Nanobody variants against a bacterial CHP02436-containing protein

The target was a bacterial CHP02436-containing protein, with this sequence: MNSQSENAAYDKAYKFAIRVVKAYQYLTNEKKEFVLSKQLLKSGTSIGANIAEANGAISVADFSSKMSIAYKECLETKYWLSLLKDTNYINQNAF

The starting binder was this nanobody, numbered sequentially along the chain, as was the target: QWQLVESGGGLVQAGGSLRLSCTASGFDFENSAFGWYRQTAGNEREWVAFILPFGLDFYADSVEGRFTISRDNAKNTVYLQMNSLKPEDTAVYYCAAHSYNPATGEVNIYWGQGTPVTVSS

Predicted structure:
């Protein structure tokens, strides 16, 4: 029975969120970066939360709104990753 | 001047496959999200598949395992590979772009004209 686990979209977003948490741990523990890493953590983990809400959507308009929020969080996450890469805190392939 | 052009629709027997293409222009393609939606007569559009800038892909329950969305940033093209097609997949399929407008702070949704798909039993 596949009723409790799930939602493959949620699983993919959750796996991505785990990678974000690991990047945060690396930045704080190894690189002693505590400010940009928090921004990355917040935006990167919010992607999955908004996808989970979109999965419960009751209309196309409701779905589109919630996916638009997830998309904006993707853009913010991409910005923080680019900034961290361009300031030599991470290399581009790990995260 | 943006443009979304769908192609690849047609008539196919149940169990068959089709690949839809959506070529986008006038968008920051790499930083846009894309979706496929479908509509039957007299009904609202329904979401089918969605792909985010990081390549995270999502599917409606009714198509999961059978359909695959993908993107090719070099060709500014989004694809929907539809396998194991069923008569209930018969619909007009629409490509949609979700693109952030920094001037307004909003995400705008842009729709293609649609490509019809008919699956015969």
């Amino acid at each position: 029975m596949n009723s409790q686990s799930e939602n493959a979209a949620y699983d993919k977003a959750y796996k991505f969120a785990i990678r974000v948490v690991k990047a945060y741990q690396y930045l704080t523990n190894e690189k002693k970066e505590f400010v940009l890493s928090k921004q990355l953590l917040k935006s990167g983990t919010s992607i999955g939360a908004n996808i989970a809400e979109a999965n419960g959507a009751i209309s196309v308009a409701d779905f589109s709104s919630k996916m638009s929020i997830a998309y904006k969080e993707c853009l913010e996450t991409k910005y923080w990753l680019s900034l961290l890469k361009d300031t030599n805190y991470i290399n581009q392939n790990a995260f | 001047q943006w443009q979304l052009v769908e192609s690849g629709g047609g008539l196919v027997q149940a169990g068959g496959s089709l690949r839809l293409s959506c070529t986008a222009s006038g968008f920051d393609f790499e930083n846009s999200a894309f979706g496929w939606y479908r509509q039957t007569a007299g009904n609202e559009r329904e979401w089918v598949a969605f792909i985010l800038p990081f390549g995270l892909d999502f599917y409606a329950d009714s198509v999961e395992g059978r359909f695959t969305i993908s993107r090719d940033n070099a060709k500014n093209t989004v694809y929907l590979q539809m396998n194991s097609l069923k008569p209930e997949d018969t619909a007009v399929y629409y490509c949609a772009a979700h693109s952030y407008n920094p001037a307004t702070g909003e995400v705008n949704i842009y729709w293609g004209q649609g490509t019809p798909v008919t699956v015969s039993s």

Nothing here was measured; every structure and outcome was predicted by computation.

In round 1, what happened to predicted binding with Y100F was that it stayed about level. Either ring at this CDR3 position lay against target Y71, K72 and L75, and the backbone hydrogen bond to Y71 persisted, so the hydroxyl appeared dispensable. The starting design remained the template, the best design so far.

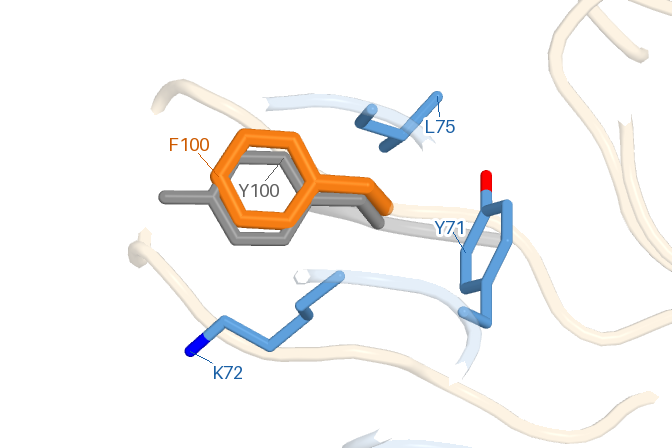
Y100F beside target Y71, K72 and L75, with the old side chain gray, the new one orange and target residues blue. Throughout, dashed lines are the polar contacts of just the one model drawn; the discussion ignores those that don't recur across predictions.

In round 2, with L56I present, the binder's modelled hold tightened. Leucine at this CDR2 position had touched target F16; isoleucine reached A13 as well. Binder L52 also gained contact with target I51 and M67, and binder D57 settled against target K12. Branching nearer the backbone probably fitted this nonpolar patch better. L56I entered the template.

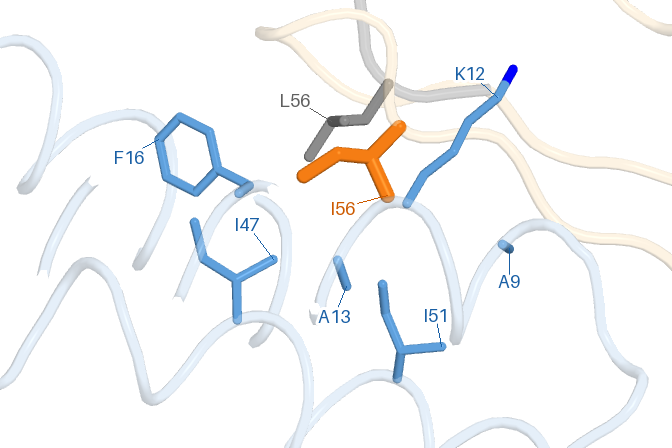
L56I among target A9, K12, A13, F16, I47 and I51.

In round 3, predicted binding after F54V and D57Q was greatly reduced. In CDR2, F54 had spanned target F16, C74, T77, K78 and L81, whereas the small valine reached only C74 and K78. Neutral glutamine gave up D57's salt bridge to target K12, and a backbone hydrogen bond to target A9 disappeared. Either mutation could have caused the drop, and neither was kept.

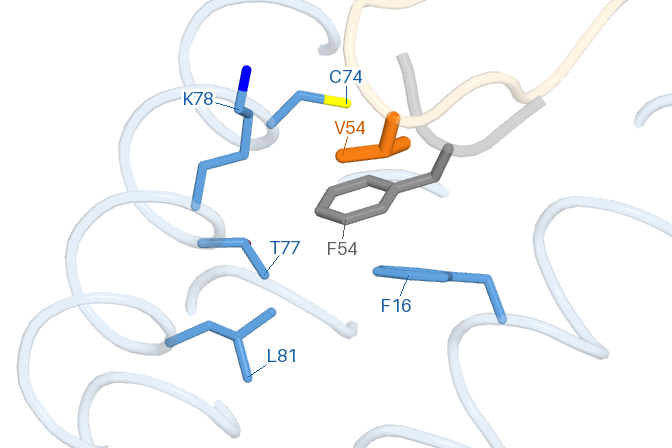
F54V with target F16, C74, T77, K78 and L81.

In round 4, owing to L52E, the modelled interaction was severely undermined. Leucine in CDR2 had nestled among target I51, M67, Y71 and C74. The variant could not be placed reliably and was discarded. Burying a charge in such nonpolar surroundings was probably too costly.

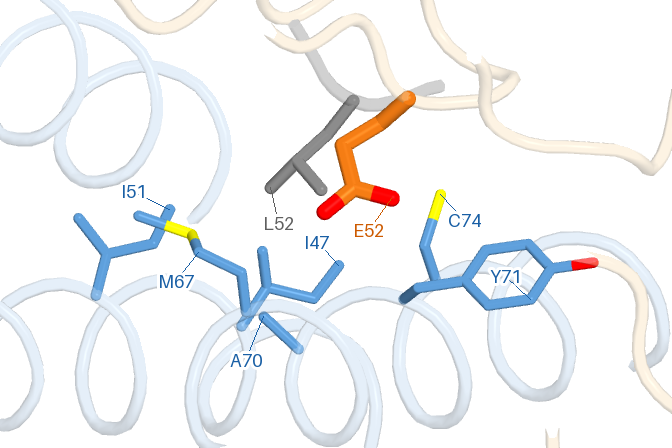
L52E amid target I51, M67, Y71 and C74.

With F50L and S99G in round 5, predicted binding went down. F50 in CDR2 had covered target F63 and M67, but leucine retained only M67, and binder Y37 and F58 also lost F63. Position 99 in CDR3 merely grazed the target with either residue. The lost ring seemed the likelier cause, though glycine could have loosened the loop. The template stood.

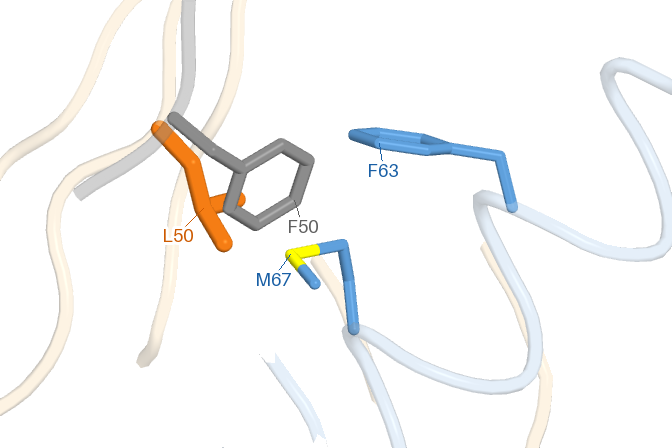
F50L next to target F63 and M67.

Once A33I and F54T were present in round 6, the computed hold loosened sharply. A33 in CDR1 had rested on target Y71, and F54 had filled the patch between target F16 and L81. No dependable structure emerged, so crowding by isoleucine and lost packing with threonine both remained possible explanations. Both mutations were dropped.

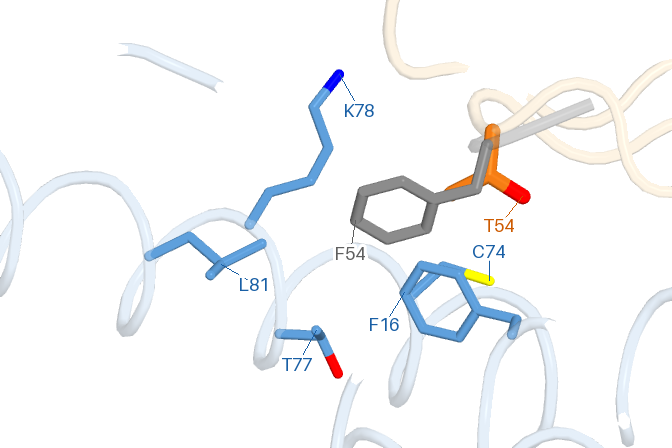
F54T, laid onto the template's pose, near target F16, C74, T77, K78 and L81.

In round 7, expected binding after L52P and D57G was much reduced. The mutations removed the leucine lying against target I51, M67, Y71 and C74 and the charge paired with target K12. Proline and glycine might also have reshaped CDR2, but the complex was too uncertain to show new contacts. The template was unchanged.

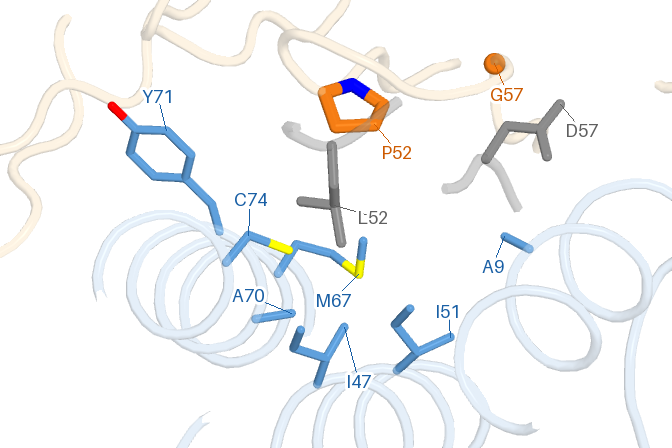
L52P and D57G with target A9, I51, M67, Y71 and C74.

Due to L52M in round 8, the predicted interaction was weakened. Methionine kept target Y71 and C74 but exchanged I51 and M67 for A70. Nearby, binder P53 lost target C74, and binder F54 lost target F16. Being nonpolar was apparently insufficient here without leucine's shape, and leucine stayed.

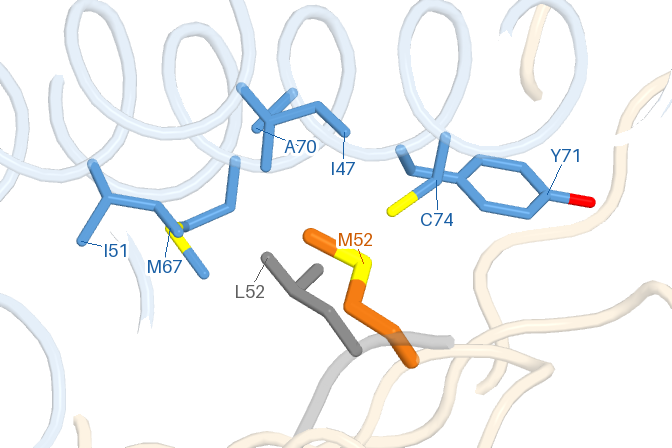
L52M among target I51, M67, A70, Y71 and C74.

What happened with I56L and D57S in round 9 was that computed binding fell. Returning to leucine surrendered target A13, while serine lost the salt bridge to target K12 and the backbone bond to A9. Since undoing round 2 could itself explain a decline, serine's share was unclear. Neither was retained.

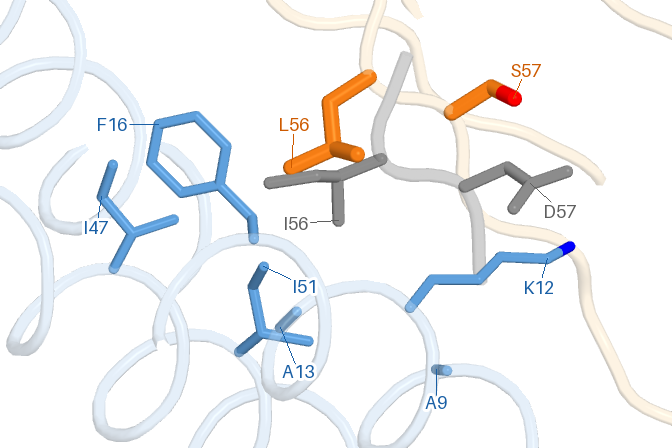
I56L and D57S near target A9, K12, A13 and F16.

With S32G and P53L in place in round 10, the predicted hold tightened. Position 32 in CDR1 only brushed target Y71 before and after, and leucine in CDR2 met target Y71 and C74 as proline had. The gains lay elsewhere: binder F54 reached target I47, and binder H98 leaned on target Y71. The loops may have settled differently, though neither mutation was tested alone. Both joined the template.

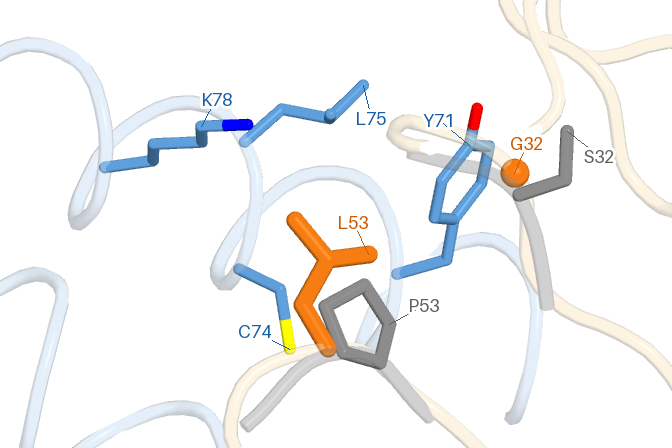
P53L and S32G with target Y71, C74, L75 and K78.

In round 11, modelled binding after G32S and F58V was improved. The restored serine still scarcely met target Y71. F58 in CDR2 had contacted target A9, I51 and F63, while valine kept only I51, so the contacts did not explain the gain. This variant became the template.

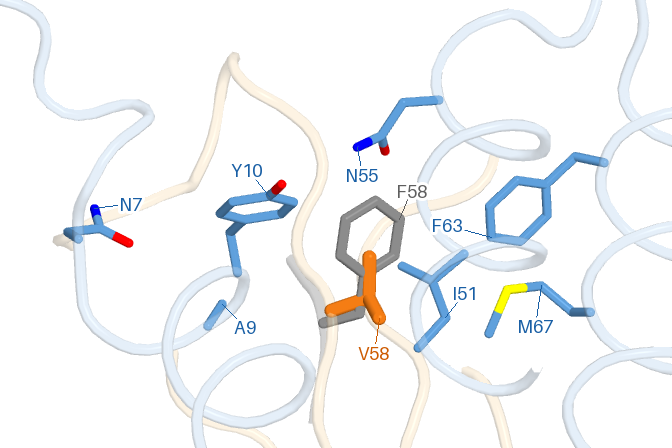
F58V near target A9, I51, N55, F63 and M67.

Because of L53R in round 12, the computed interaction was badly undermined. Arginine kept target C74 but left Y71 and lay beside the positively charged K78, which lost its hydrogen bond to binder N31. Repulsion between like charges was the probable cause, and L53 was retained.

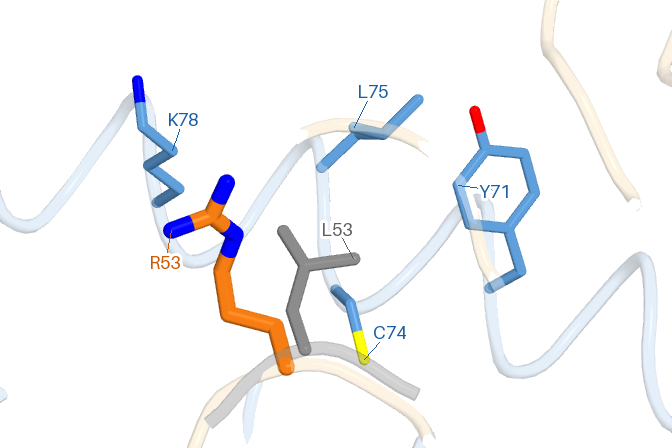
L53R beside target Y71, C74, L75 and K78.

With S99A in round 13, predicted binding essentially stayed put. Serine and alanine both only skimmed target Y71, suggesting that this side chain contributed little to the interface. The template kept serine.

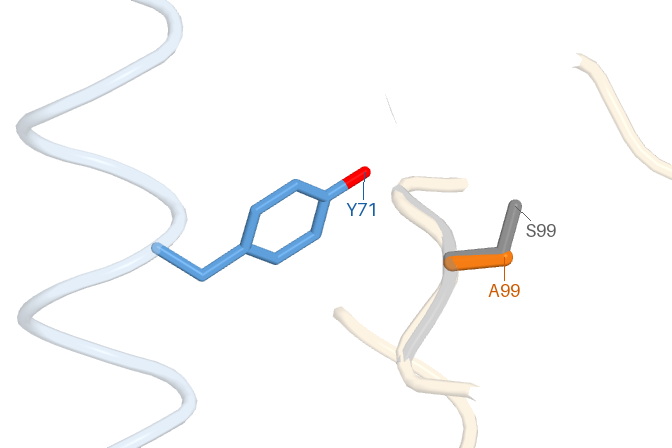
S99A beside target Y71.

When H98Y was present in round 14, the modelled grip held about steady. Histidine in CDR3 had packed against target S64 and hydrogen-bonded to S68; tyrosine swapped those roles while keeping target Y71. The trade seemed even, and histidine remained.

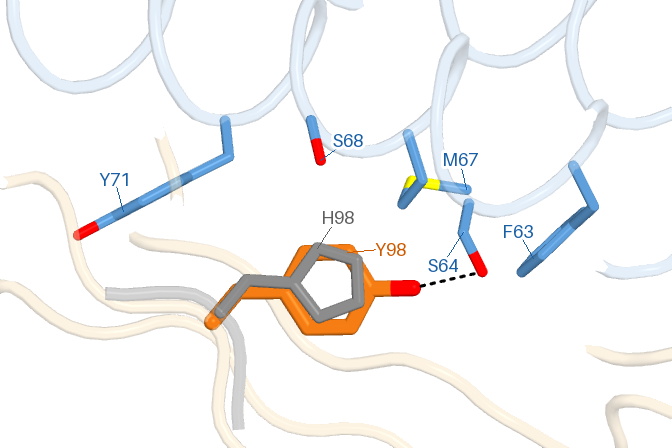
H98Y with target S64, S68 and Y71.

In round 15, predicted binding after I56E and V107F was sharply reduced. Glutamate touched target A13 and I51 but lost F16, placing a charge on a nonpolar surface. In CDR3, phenylalanine met target S68, Y71 and K72 as valine had, although binder H98 lost its hydrogen bond to S68. The charge was a plausible cause, but the added bulk could have contributed. Both were set aside.

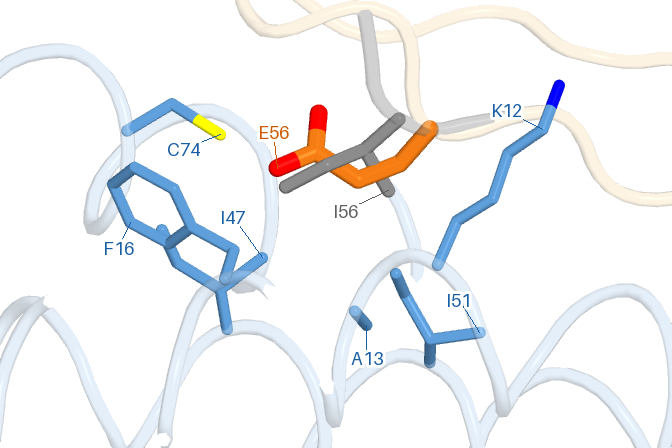
I56E among target K12, A13, F16 and I51.

Due to L52V and F54L in round 16, the expected interaction was weakened. Valine no longer reached target I51 and M67, and leucine fell short of target I47 and L81. Binder L53 picked up target L75 and K78, apparently too little to offset the smaller side chains. The template stood.

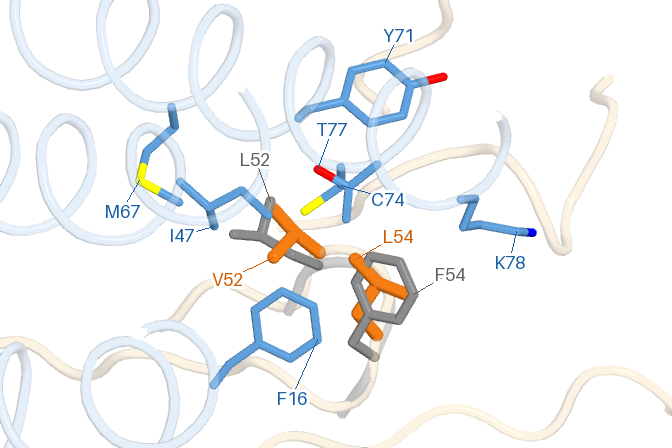
F54L and L52V with target F16, I47, M67, Y71 and C74.

What happened with S32T and H98Y in round 17 was that predicted binding hardly moved. Threonine, like serine, only grazed target Y71. Tyrosine again shifted the hydrogen bond from target S68 to S64 and now added a backbone bond to Y71, while binder framework residue Y37 lost target V60. These changes may have balanced out, and neither mutation was adopted.

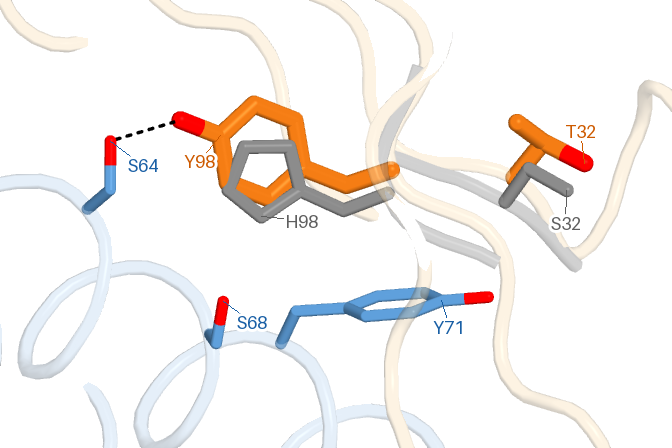
H98Y and S32T near target S64, S68 and Y71.

The best design was the template from round 11, which carried P53L, L56I and F58V and was predicted to bind far better than the start, with a confidently modelled interface: QWQLVESGGGLVQAGGSLRLSCTASGFDFENSAFGWYRQTAGNEREWVAFILLFGIDVYADSVEGRFTISRDNAKNTVYLQMNSLKPEDTAVYYCAAHSYNPATGEVNIYWGQGTPVTVSS

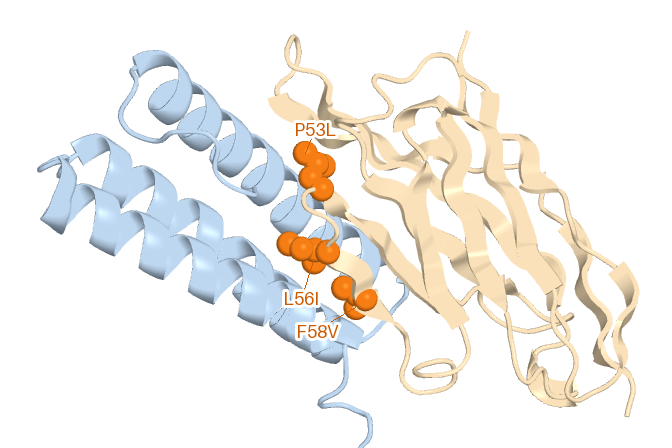
The final complex, with the target pale blue, the binder pale orange and the side chains changed by P53L, L56I and F58V as orange spheres.

Overall, the predictions favored a closely fitted, nonpolar CDR2 against the target's helices. That meant leucine at binder position 52 for target I51, M67, Y71 and C74, phenylalanine at 54 for the patch around target F16, I47 and L81, and isoleucine at 56 for target A13 and F16. They also favored F50 against target F63 and M67, D57 opposite target K12, and binder L53 and V58, although support for these came largely from paired mutations.

Around that core, binder Y37 and W47 covered target F63, while binder N31, A33, H98, Y100 and V107 surrounded target Y71. Binder positions 98 and 100 accepted another ring, and 32 and 99 appeared tolerant of small residues. The predictions favored avoiding negative charge at 52 and probably 56, positive charge at 53 beside target K78, and smaller or differently shaped side chains at 50, 52 and 54.